# Side-chain variants of a minibinder against a HEAT repeat protein

The target is a HEAT repeat domain-containing protein from the Terrabacteria group: MYEKVDEVLSENSSDNYFFDDEFLYVRELLSGFTENDWKDLTHNLKNKEDKYKIRLAYCIDEETGMNGFNVLLELLHENDEVVEYALDSLRSFDGEPYKNLIISDMSIIGKAENLLKNASLPVKRILEAFLQQNK

The starting design is a 94-residue minibinder: GDKEKEKVLERLEEIKNSEDEKVLEKVGAVLEKLVEVVPEEEAEEYLKLVKEVFKKHKKFYEKKKLQITKRIYNAAAPEKQPLIKLLIDTIVGA

This is the structural model for those sequences.
């Protein structure tokens, strides 16, 4: 499963094609990930391009459980555009235990507050929604 | 023209009434066309329908809001920015 996800996320496809079409296939593959697939993903993630990391963050939602949640937390250490998409995806983790983990972790909240300072209009609105959700 | 505007409304209604994720994922292209052909002074009817679409399919679209709003923000001509602001506020607020 990991090899297929890695192949798709590494493609030089257009953003419209990926975000309108391919992301559903990636989500389907992620739903079948074993613990070894998650290990392979995380072991190789540091060396990937920002485009790869953005697409990965976009495909992760609450159905991936703690494994997906932890990948998103790792992506919060990346470049700002990666962090924007990781925070956006964290909005889908709105139940327990995730909500308490987010609310209680000032490094997550502080990251969102810091990005908000210079955000473009779309990013600003999403970060405001993230912060409001996690009061 | 008027035909293009009518098609935008028709496509938004189709998306609102569909449960097919392949149909729902086309919303970005429809919103780009909306921005292209609908003047700000005529926007209220379209914004209302956009809000209904995003509310109806909230679970599906919540994840797409950032990508969609960035897409239309980055693609729009400068004179369209007032309409874009209304659209972004509508989408995120739904």
């Amino acid at each position: 499963m990991y090899e297929k996800v890695d192949e798709v996320l590494s493609e030089n496809s257009s953003d419209n094609y990926f975000f309108d079409d391919e992301f559903l296939y990636v989500r389907e593959l992620l739903s079948g990930f074993t613990e070894n697939d998650w290990k392979d993903l995380t072991h190789n993630l540091k060396n990937k391009e920002d485009k790869y990391k953005i697409r990965l963050a976009y495909c992760i939602d609450e159905e991936t459980g703690m494994n997906g949640f932890n990948v998103l937390l790792e992506l919060l250490h990346e470049n700002d555009e990666v962090v924007e998409y990781a925070l956006d995806s964290l909005r889908s983790f709105d139940g327990e235990p995730y909500k308490n983990l987010i609310i209680s972790d000032m490094s997550i909240i502080g990251k969102a507050e810091n990005l908000l300072k210079n955000a473009s209009l779309p990013v600003k609105r999403i970060l405001e929604a993230f912060l409001q959700q996690n009061k | 023209g008027d035909k293009e505007k009518e098609k935008v409304l028709e496509r938004l209604e189709e998306i609102k009434n569909s449960e097919d994720e392949k149909v729902l994922e086309k919303v970005g292209a429809v919103l780009e066309k909306l921005v292209e052909v609908v003047p700000e002074e005529e926007a209220e009817e379209y914004l209302k329908l956009v809000k209904e679409v995003f509310k109806k399919h909230k679970k599906f679209y919540e994840k797409k809001k950032l990508q969609i709003t960035k897409r239309i923000y980055n693609a729009a001509a400068p004179e369209k920015q007032p309409l874009i602001k209304l659209l972004i506020d509508t989408i995120v607020g739904a």

The site is mostly helical. On the target, F19, Y58 and Y85 provide aromatic surface, L121, P122, V123 and I126 form a nonpolar patch, and charged residues include D20, E81, E84, D88, R91 and R125. The binder meets them mainly through helices 5 and 6 and the loop before helix 5, with further contacts from helices 2 and 4.

All structures and binding effects here are computed, not measured. Each step edits the parent sequence, meaning the best design so far, and is compared with it. Edited positions always belong to the binder.

## Step 1. Positions 67 and 69

The edits are Q to R at position 67 and T to V at position 69. Q67 lies against target F19 and Y58, and T69 against target P122. The predicted verdict on this variant is detrimental.

Both new residues keep those contacts, and R67 adds a hydrogen bond to target N16. The contacts do not explain the decline, and neither edit is kept.

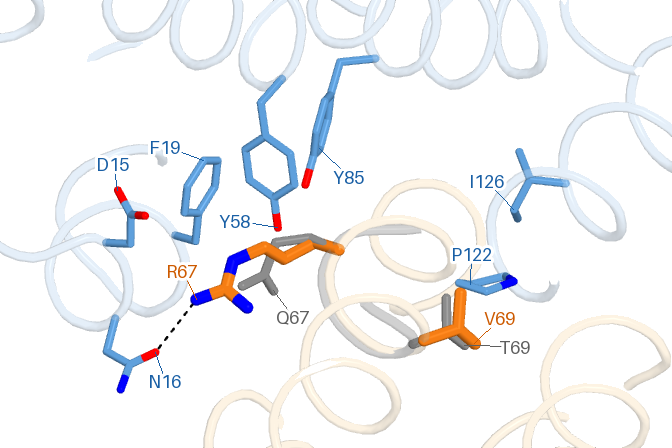
Q to R at position 67 and T to V at position 69, with old side chains gray, new ones orange, and target residues, including N16, F19, Y58 and P122, blue. These views use one predicted model apiece and draw its polar contacts as dashes; the description keeps to bonds found in a majority of the models.

## Step 2. Positions 62 and 67

This step changes E to Y at position 62 and Q to I at position 67. E62 forms a salt bridge with target R91, while Q67 touches target F19 and Y58. The pair is expected to lower affinity.

Y62 contacts target R91 and S92 and hydrogen-bonds to Q133, and I67 additionally reaches target Y85. These gains may not repay the lost charge pair or glutamine amide, but the effects cannot be separated. The parent sequence stands.

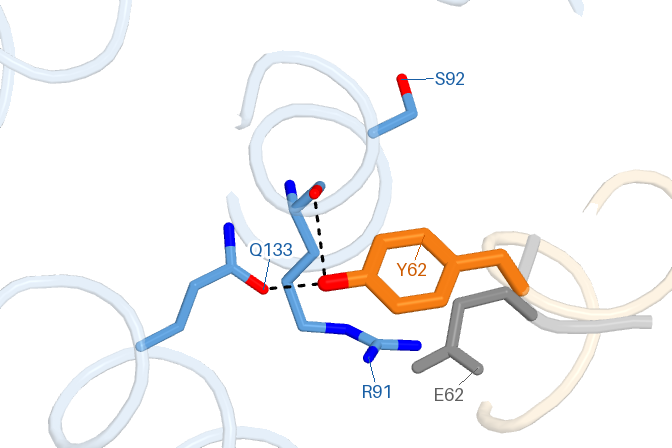
E to Y at position 62, beside target R91, S92 and Q133.

## Step 3. Position 21

The edit is E to D at position 21, where the glutamate only grazes target L24. If edited this way, the binder is predicted to bind about as strongly.

D21 retains the charge and the marginal contact, so the shorter side chain probably changes little. The edit is not carried forward.

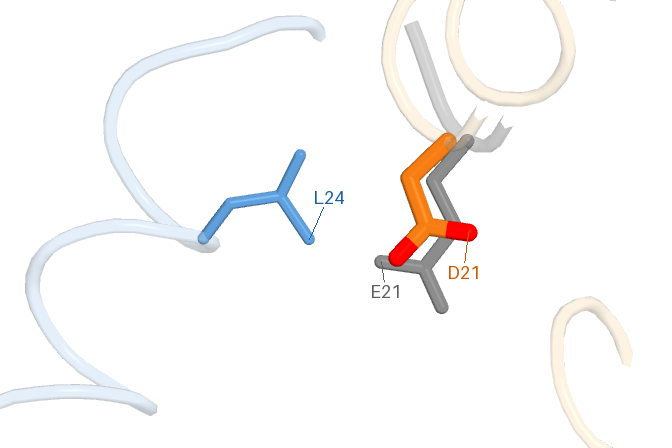
E to D at position 21, near target L24.

## Step 4. Positions 21 and 67

E to F at position 21 accompanies Q to W at position 67. E21 brushes target L24, and Q67 rests on target F19 and Y58. In predicted binding, the variant is improved, and it becomes the parent sequence.

W67 spreads over target D15, N16 and F19, and binder K64 gains contact with target F23. F21 has no persistent partner. Burial of surface by the broad indole ring is a plausible cause, although neither edit is tested alone.

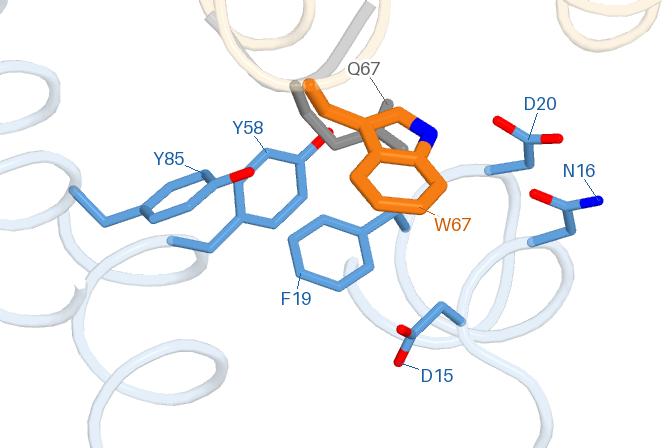
Q to W at position 67, among target D15, N16, F19, Y58 and Y85.

## Step 5. Positions 69 and 71

The edits are T to V at position 69 and R to Q at position 71. T69 touches target P122, and R71 forms a salt bridge with target D20. The double mutation compromises predicted affinity and is dropped.

V69 still meets P122, but Q71 makes no lasting contact, and binder W67 loses target N16. The missing salt bridge is a likely cost. Valine may also contribute, since it appears in the unfavorable pair of step 1.

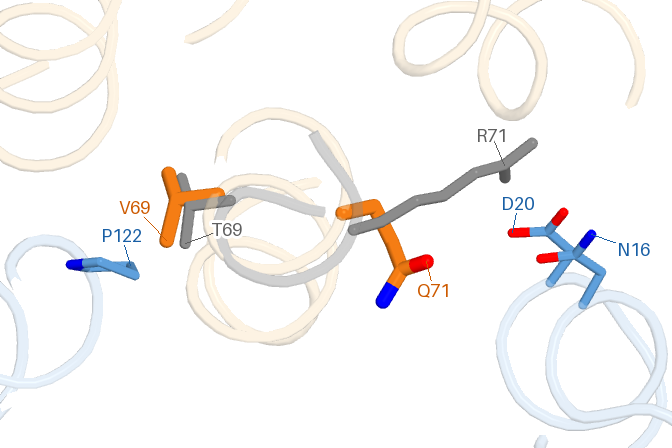
T to V at position 69 and R to Q at position 71, with target N16, D20 and P122.

## Step 6. Positions 67 and 69

This step combines W to R at position 67 with T to S at position 69. W67 covers target D15, N16 and F19, and T69 meets target P122. The computed verdict is inconsequential, so the parent sequence stays.

R67 lies along target F19 and Y85, and S69 keeps the proline contact, while binder K70 loses its salt bridge to target E81. Arginine's long chain and flat guanidinium group may substitute for the indole against aromatic rings.

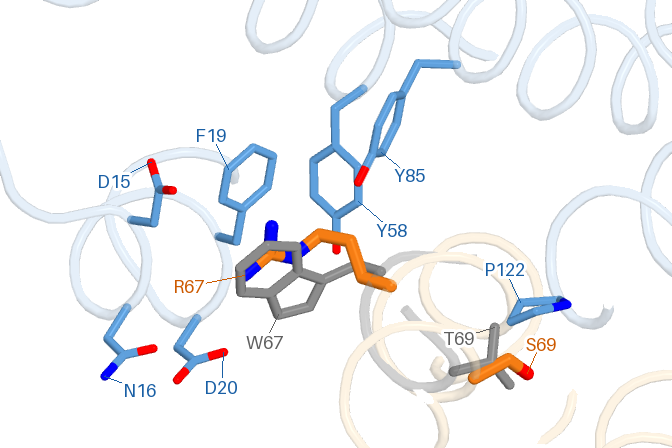
W to R at position 67 and T to S at position 69, with target D15, N16, F19, Y85 and P122.

## Step 7. Positions 66 and 89

The edits are L to Y at position 66 and D to L at position 89. L66 nestles among target E84, Y85, D88, V123 and I126, and D89 pairs with target R125. Together they are expected to lower affinity sharply, and both are discarded.

Y66 hydrogen-bonds to target E84, which loses its salt bridge to binder K70. L89 touches R125 without pairing charges, and binder V92 loses target I126. Tyrosine may be too bulky for the leucine's pocket, though its share of the loss is not isolated.

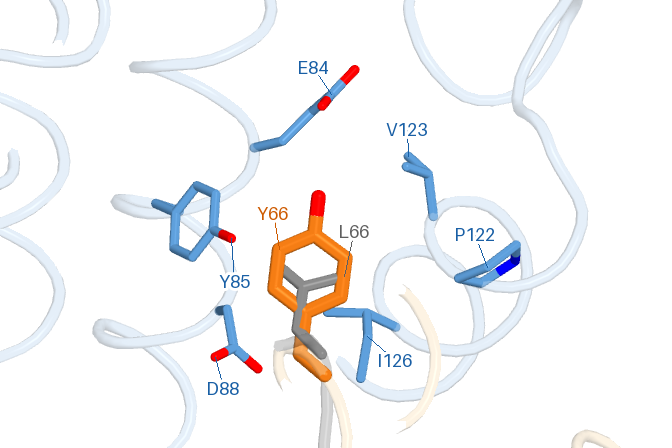
L to Y at position 66, among target E84, Y85, D88, V123 and I126.

## Step 8. Positions 62 and 66

E to W at position 62 comes with L to F at position 66. E62 pairs with target R91, and L66 occupies the pocket lined by target Y85, V123 and I126. With these edits, the binder is predicted to bind less strongly.

W62 leans on target R91 and S92 without the former salt bridge or backbone hydrogen bond. F66 reaches target P122, while binder T69 and V92 lose target P122 and I126, respectively. The ring may displace neighboring packing, and the lost polar contacts may also matter. Neither edit is retained.

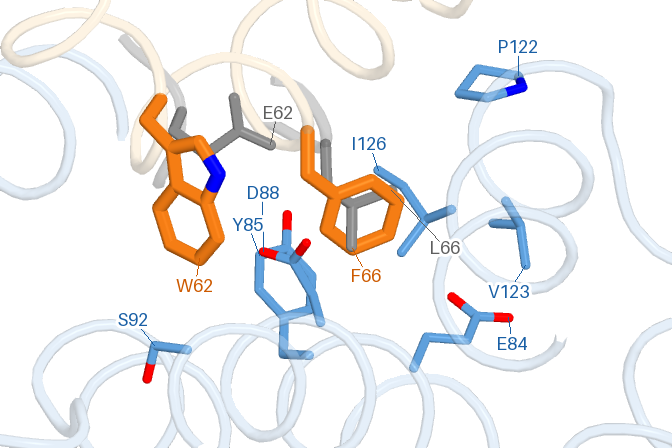
L to F at position 66 and E to W at position 62, with target Y85, S92, P122 and I126.

## Step 9. Positions 66 and 73

The edits are L to N at position 66 and Y to F at position 73. L66 fills its pocket, and Y73 lies across target S120, L121 and P122. In modelled binding, the variant is severely impaired, leaving the parent sequence in place.

N66 hydrogen-bonds to target D88 but gives up E84, Y85 and V123. F73 keeps only P122, and binder K70 loses its salt bridge to target E81. The new hydrogen bond probably cannot replace leucine's nonpolar packing, although removing the Y73 hydroxyl may add to the cost.

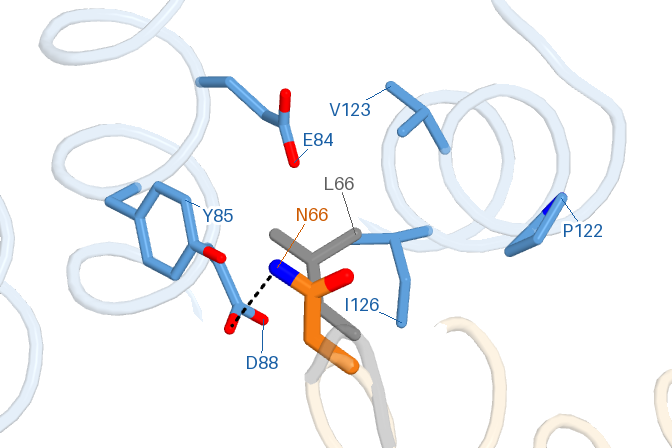
L to N at position 66, with target E84, Y85, D88, V123 and I126.

## Step 10. Positions 21 and 63

This step changes F to E at position 21 and K to N at position 63. F21 has no regular partner, whereas K63 hydrogen-bonds to target S89 and the backbone of Y58 and I60. The double mutation boosts predicted affinity and gives the new parent sequence.

N63 keeps the I60 hydrogen bond and sits against S89. The restored E21 touches target L24 and forms a salt bridge with R27, which it lacked at the start. Binder E25 and F60 gain target F23, and binder K59 pairs with target E63. The shorter, neutral loop residue may let helices 2 and 4 settle closer, though it is not tested alone.

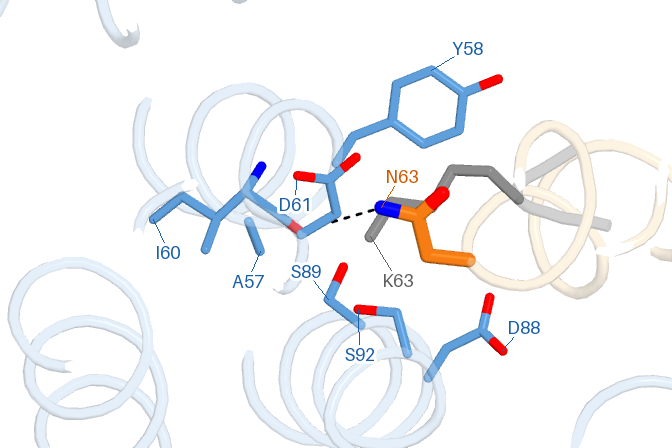
K to N at position 63, beside target Y58, I60 and S89.

## Step 11. Position 25

The edit is E to A at position 25. E25 contacts target D20, F23 and L24, with its negative charge close to target D21. The predicted verdict is beneficial, and the edit enters the parent sequence.

A25 still touches D20 and F23. Binder K26 gains a hydrogen bond to the target D20 backbone and binder W67 reaches target Y85, although the salt bridge from binder K59 is lost. Removing a carboxylate beside an acidic patch probably relieves repulsion.

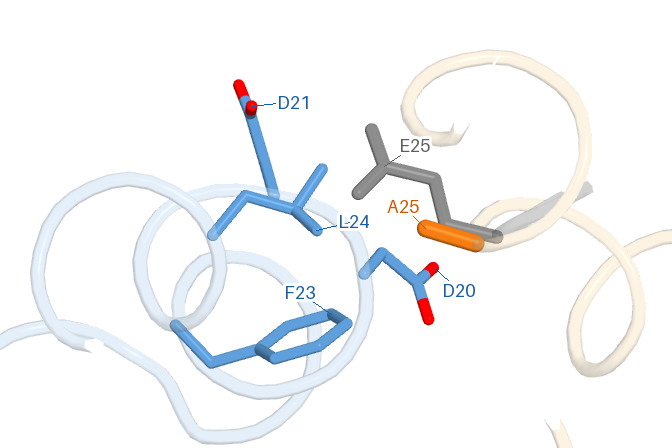
E to A at position 25, facing target D20, D21, F23 and L24.

## Step 12. Positions 65 and 67

The edits are K to Q at position 65 and W to R at position 67. K65 sits near the like-charged target R91, and W67 contacts target D15, F19, Y58 and Y85. The pair is expected to leave affinity essentially intact and is not adopted.

Q65 hydrogen-bonds to R91, but binder E62 loses its salt bridge to that residue, perhaps an even trade. R67 preserves the aromatic contacts and hydrogen-bonds to target N16.

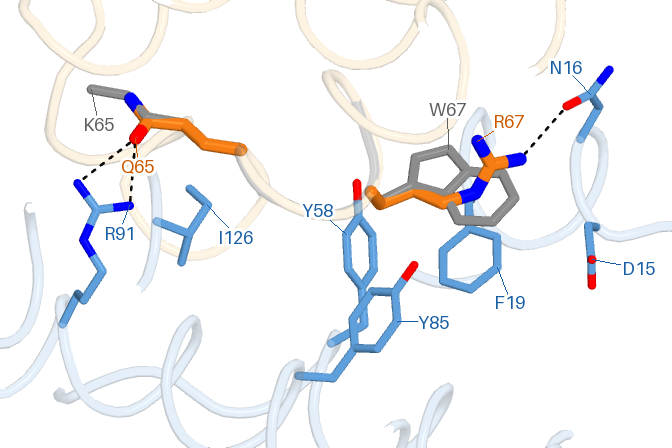
W to R at position 67 and K to Q at position 65, with target N16, F19, Y58, Y85 and R91.

## Step 13. Position 89

The edit is D to M at position 89, where the aspartate forms a salt bridge with target R125. So edited, the binder is predicted to bind about as strongly as before.

M89 scarcely reaches R125, and binder K85 is no longer close to that like charge. Lost attraction and relieved repulsion may cancel, or the bridge may contribute little. The parent sequence keeps D89.

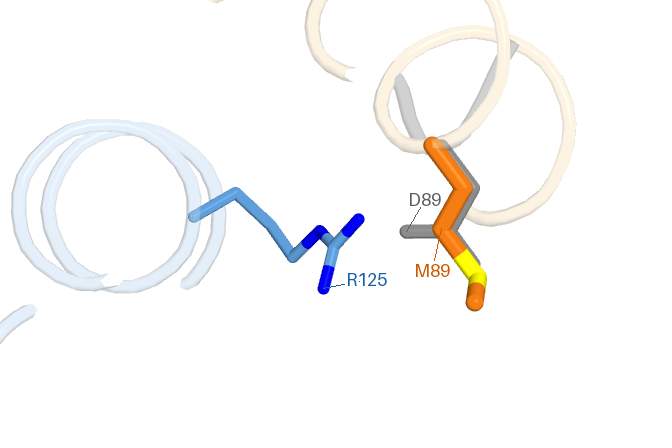
D to M at position 89, near target R125.

## Step 14. Positions 65 and 67

K to Q at position 65 is now paired with W to Q at position 67. K65 neighbors target R91, and W67 rests on target D15, F19, Y58 and Y85. In computed binding, the variant is essentially unchanged, and the parent sequence stays.

Q65 again hydrogen-bonds to R91 as the salt bridge from binder E62 disappears. Q67 keeps the aromatic contacts but not D15. Tryptophan therefore appears dispensable in this background, which tempers the reading of step 4.

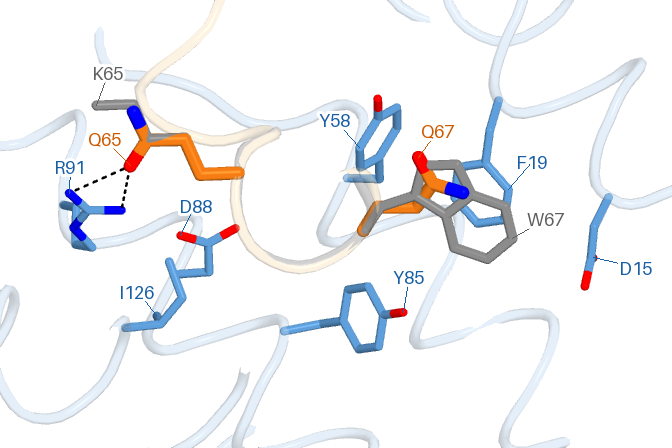
W to Q at position 67 and K to Q at position 65, with target D15, F19, Y58, Y85 and R91.

## Step 15. Positions 25 and 26

The edits are A to Y at position 25 and K to R at position 26. A25 touches target D20 and F23, and K26 hydrogen-bonds to the D20 backbone. The double mutation compromises predicted affinity and is set aside.

Y25 contacts target D20, D21 and L24, while R26 finds no stable partner. Binder F60 loses target F23 and L24, and binder W67 loses target Y85. The large ring may hold the surfaces apart, though the lost hydrogen bond could also be responsible.

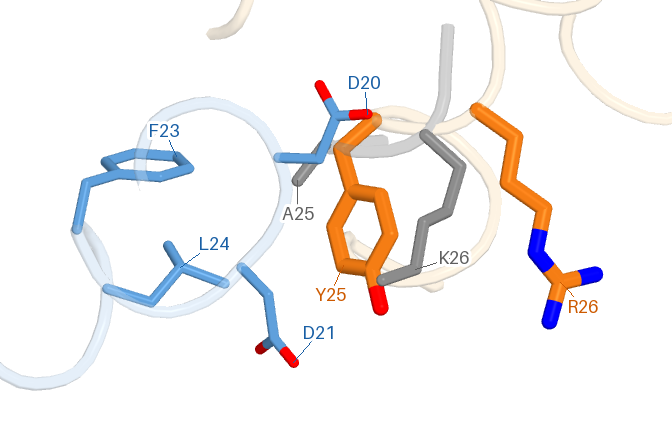
A to Y at position 25 and K to R at position 26, with target D20, D21, F23 and L24.

## Step 16. Position 21

The edit is E to Y at position 21. E21 lies against target L24 and pairs with target R27. The predicted verdict is inconsequential, and the glutamate remains.

Y21 keeps the L24 contact without the salt bridge. This suggests that the bridge contributes little, or that the ring's packing makes up for it.

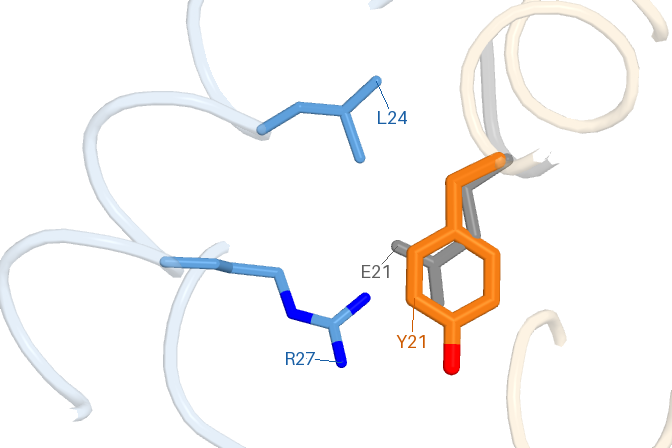
E to Y at position 21, beside target L24 and R27.

## Step 17. Position 66

The edit is L to D at position 66. L66 contacts target E84, Y85, D88, V123 and I126, and its backbone hydrogen-bonds to D88. The change is expected to lower affinity and is not kept.

D66 retains the backbone bond but loses V123 and I126, and brings a negative charge close to E84. Lost nonpolar packing and repulsion are the likely costs.

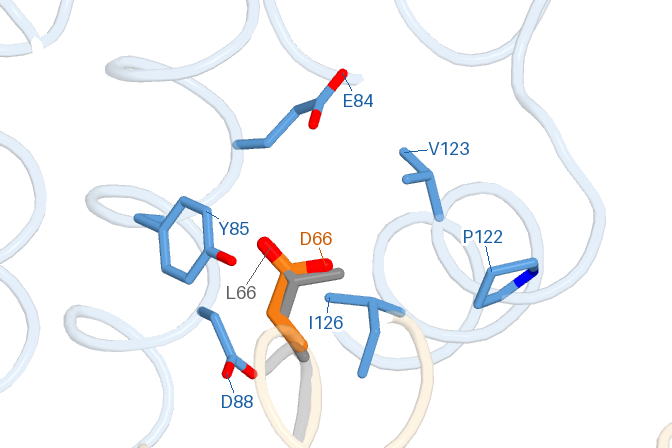
L to D at position 66, among target E84, Y85, D88, V123 and I126.

## The top-ranked design

The best sequence of the series comes from step 11: GDKEKEKVLERLEEIKNSEDEKVLAKVGAVLEKLVEVVPEEEAEEYLKLVKEVFKKHKKFYENKKLWITKRIYNAAAPEKQPLIKLLIDTIVGA

Its predicted binding is far better than that of the start, and its interface is modelled with confidence. It differs by E to A at position 25, K to N at position 63 and Q to W at position 67.

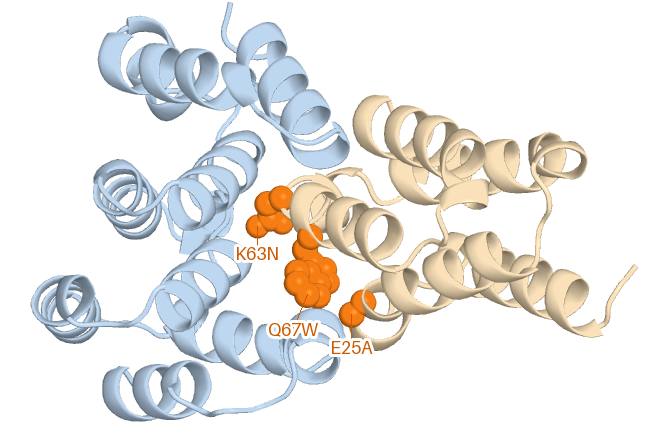
The whole final complex, with the target pale blue, the binder pale orange and side chains that differ from the start as orange spheres.

## What the predictions favor

The predictions favor a medium-sized aliphatic residue, leucine, at binder position 66, against target Y85, V123 and I126. Every variant with an aromatic, polar or acidic residue there fares worse, although only aspartate is tested alone.

At binder position 25 they favor a small, neutral side chain beside target D20 and D21, the only gain traced to a single edit. At position 63, asparagine bonded to the target I60 backbone accompanies improvement. Position 67 suits a side chain that can lie against target F19 and nearby tyrosines: tryptophan is retained, but arginine and glutamine match it in some combinations.

The predictions also support keeping binder E62, K70 and R71 opposite their complementary target charges at R91, E81/E84 and D20, though this evidence comes from combined edits and some of these bridges can be lost without net cost. Binder positions 21 and 89 tolerate the single substitutions tried. The main things to avoid are negative charge beside the target's acidic patches, bulky rings at binder positions 25 and 66, and giving up snug nonpolar packing for an extra hydrogen bond.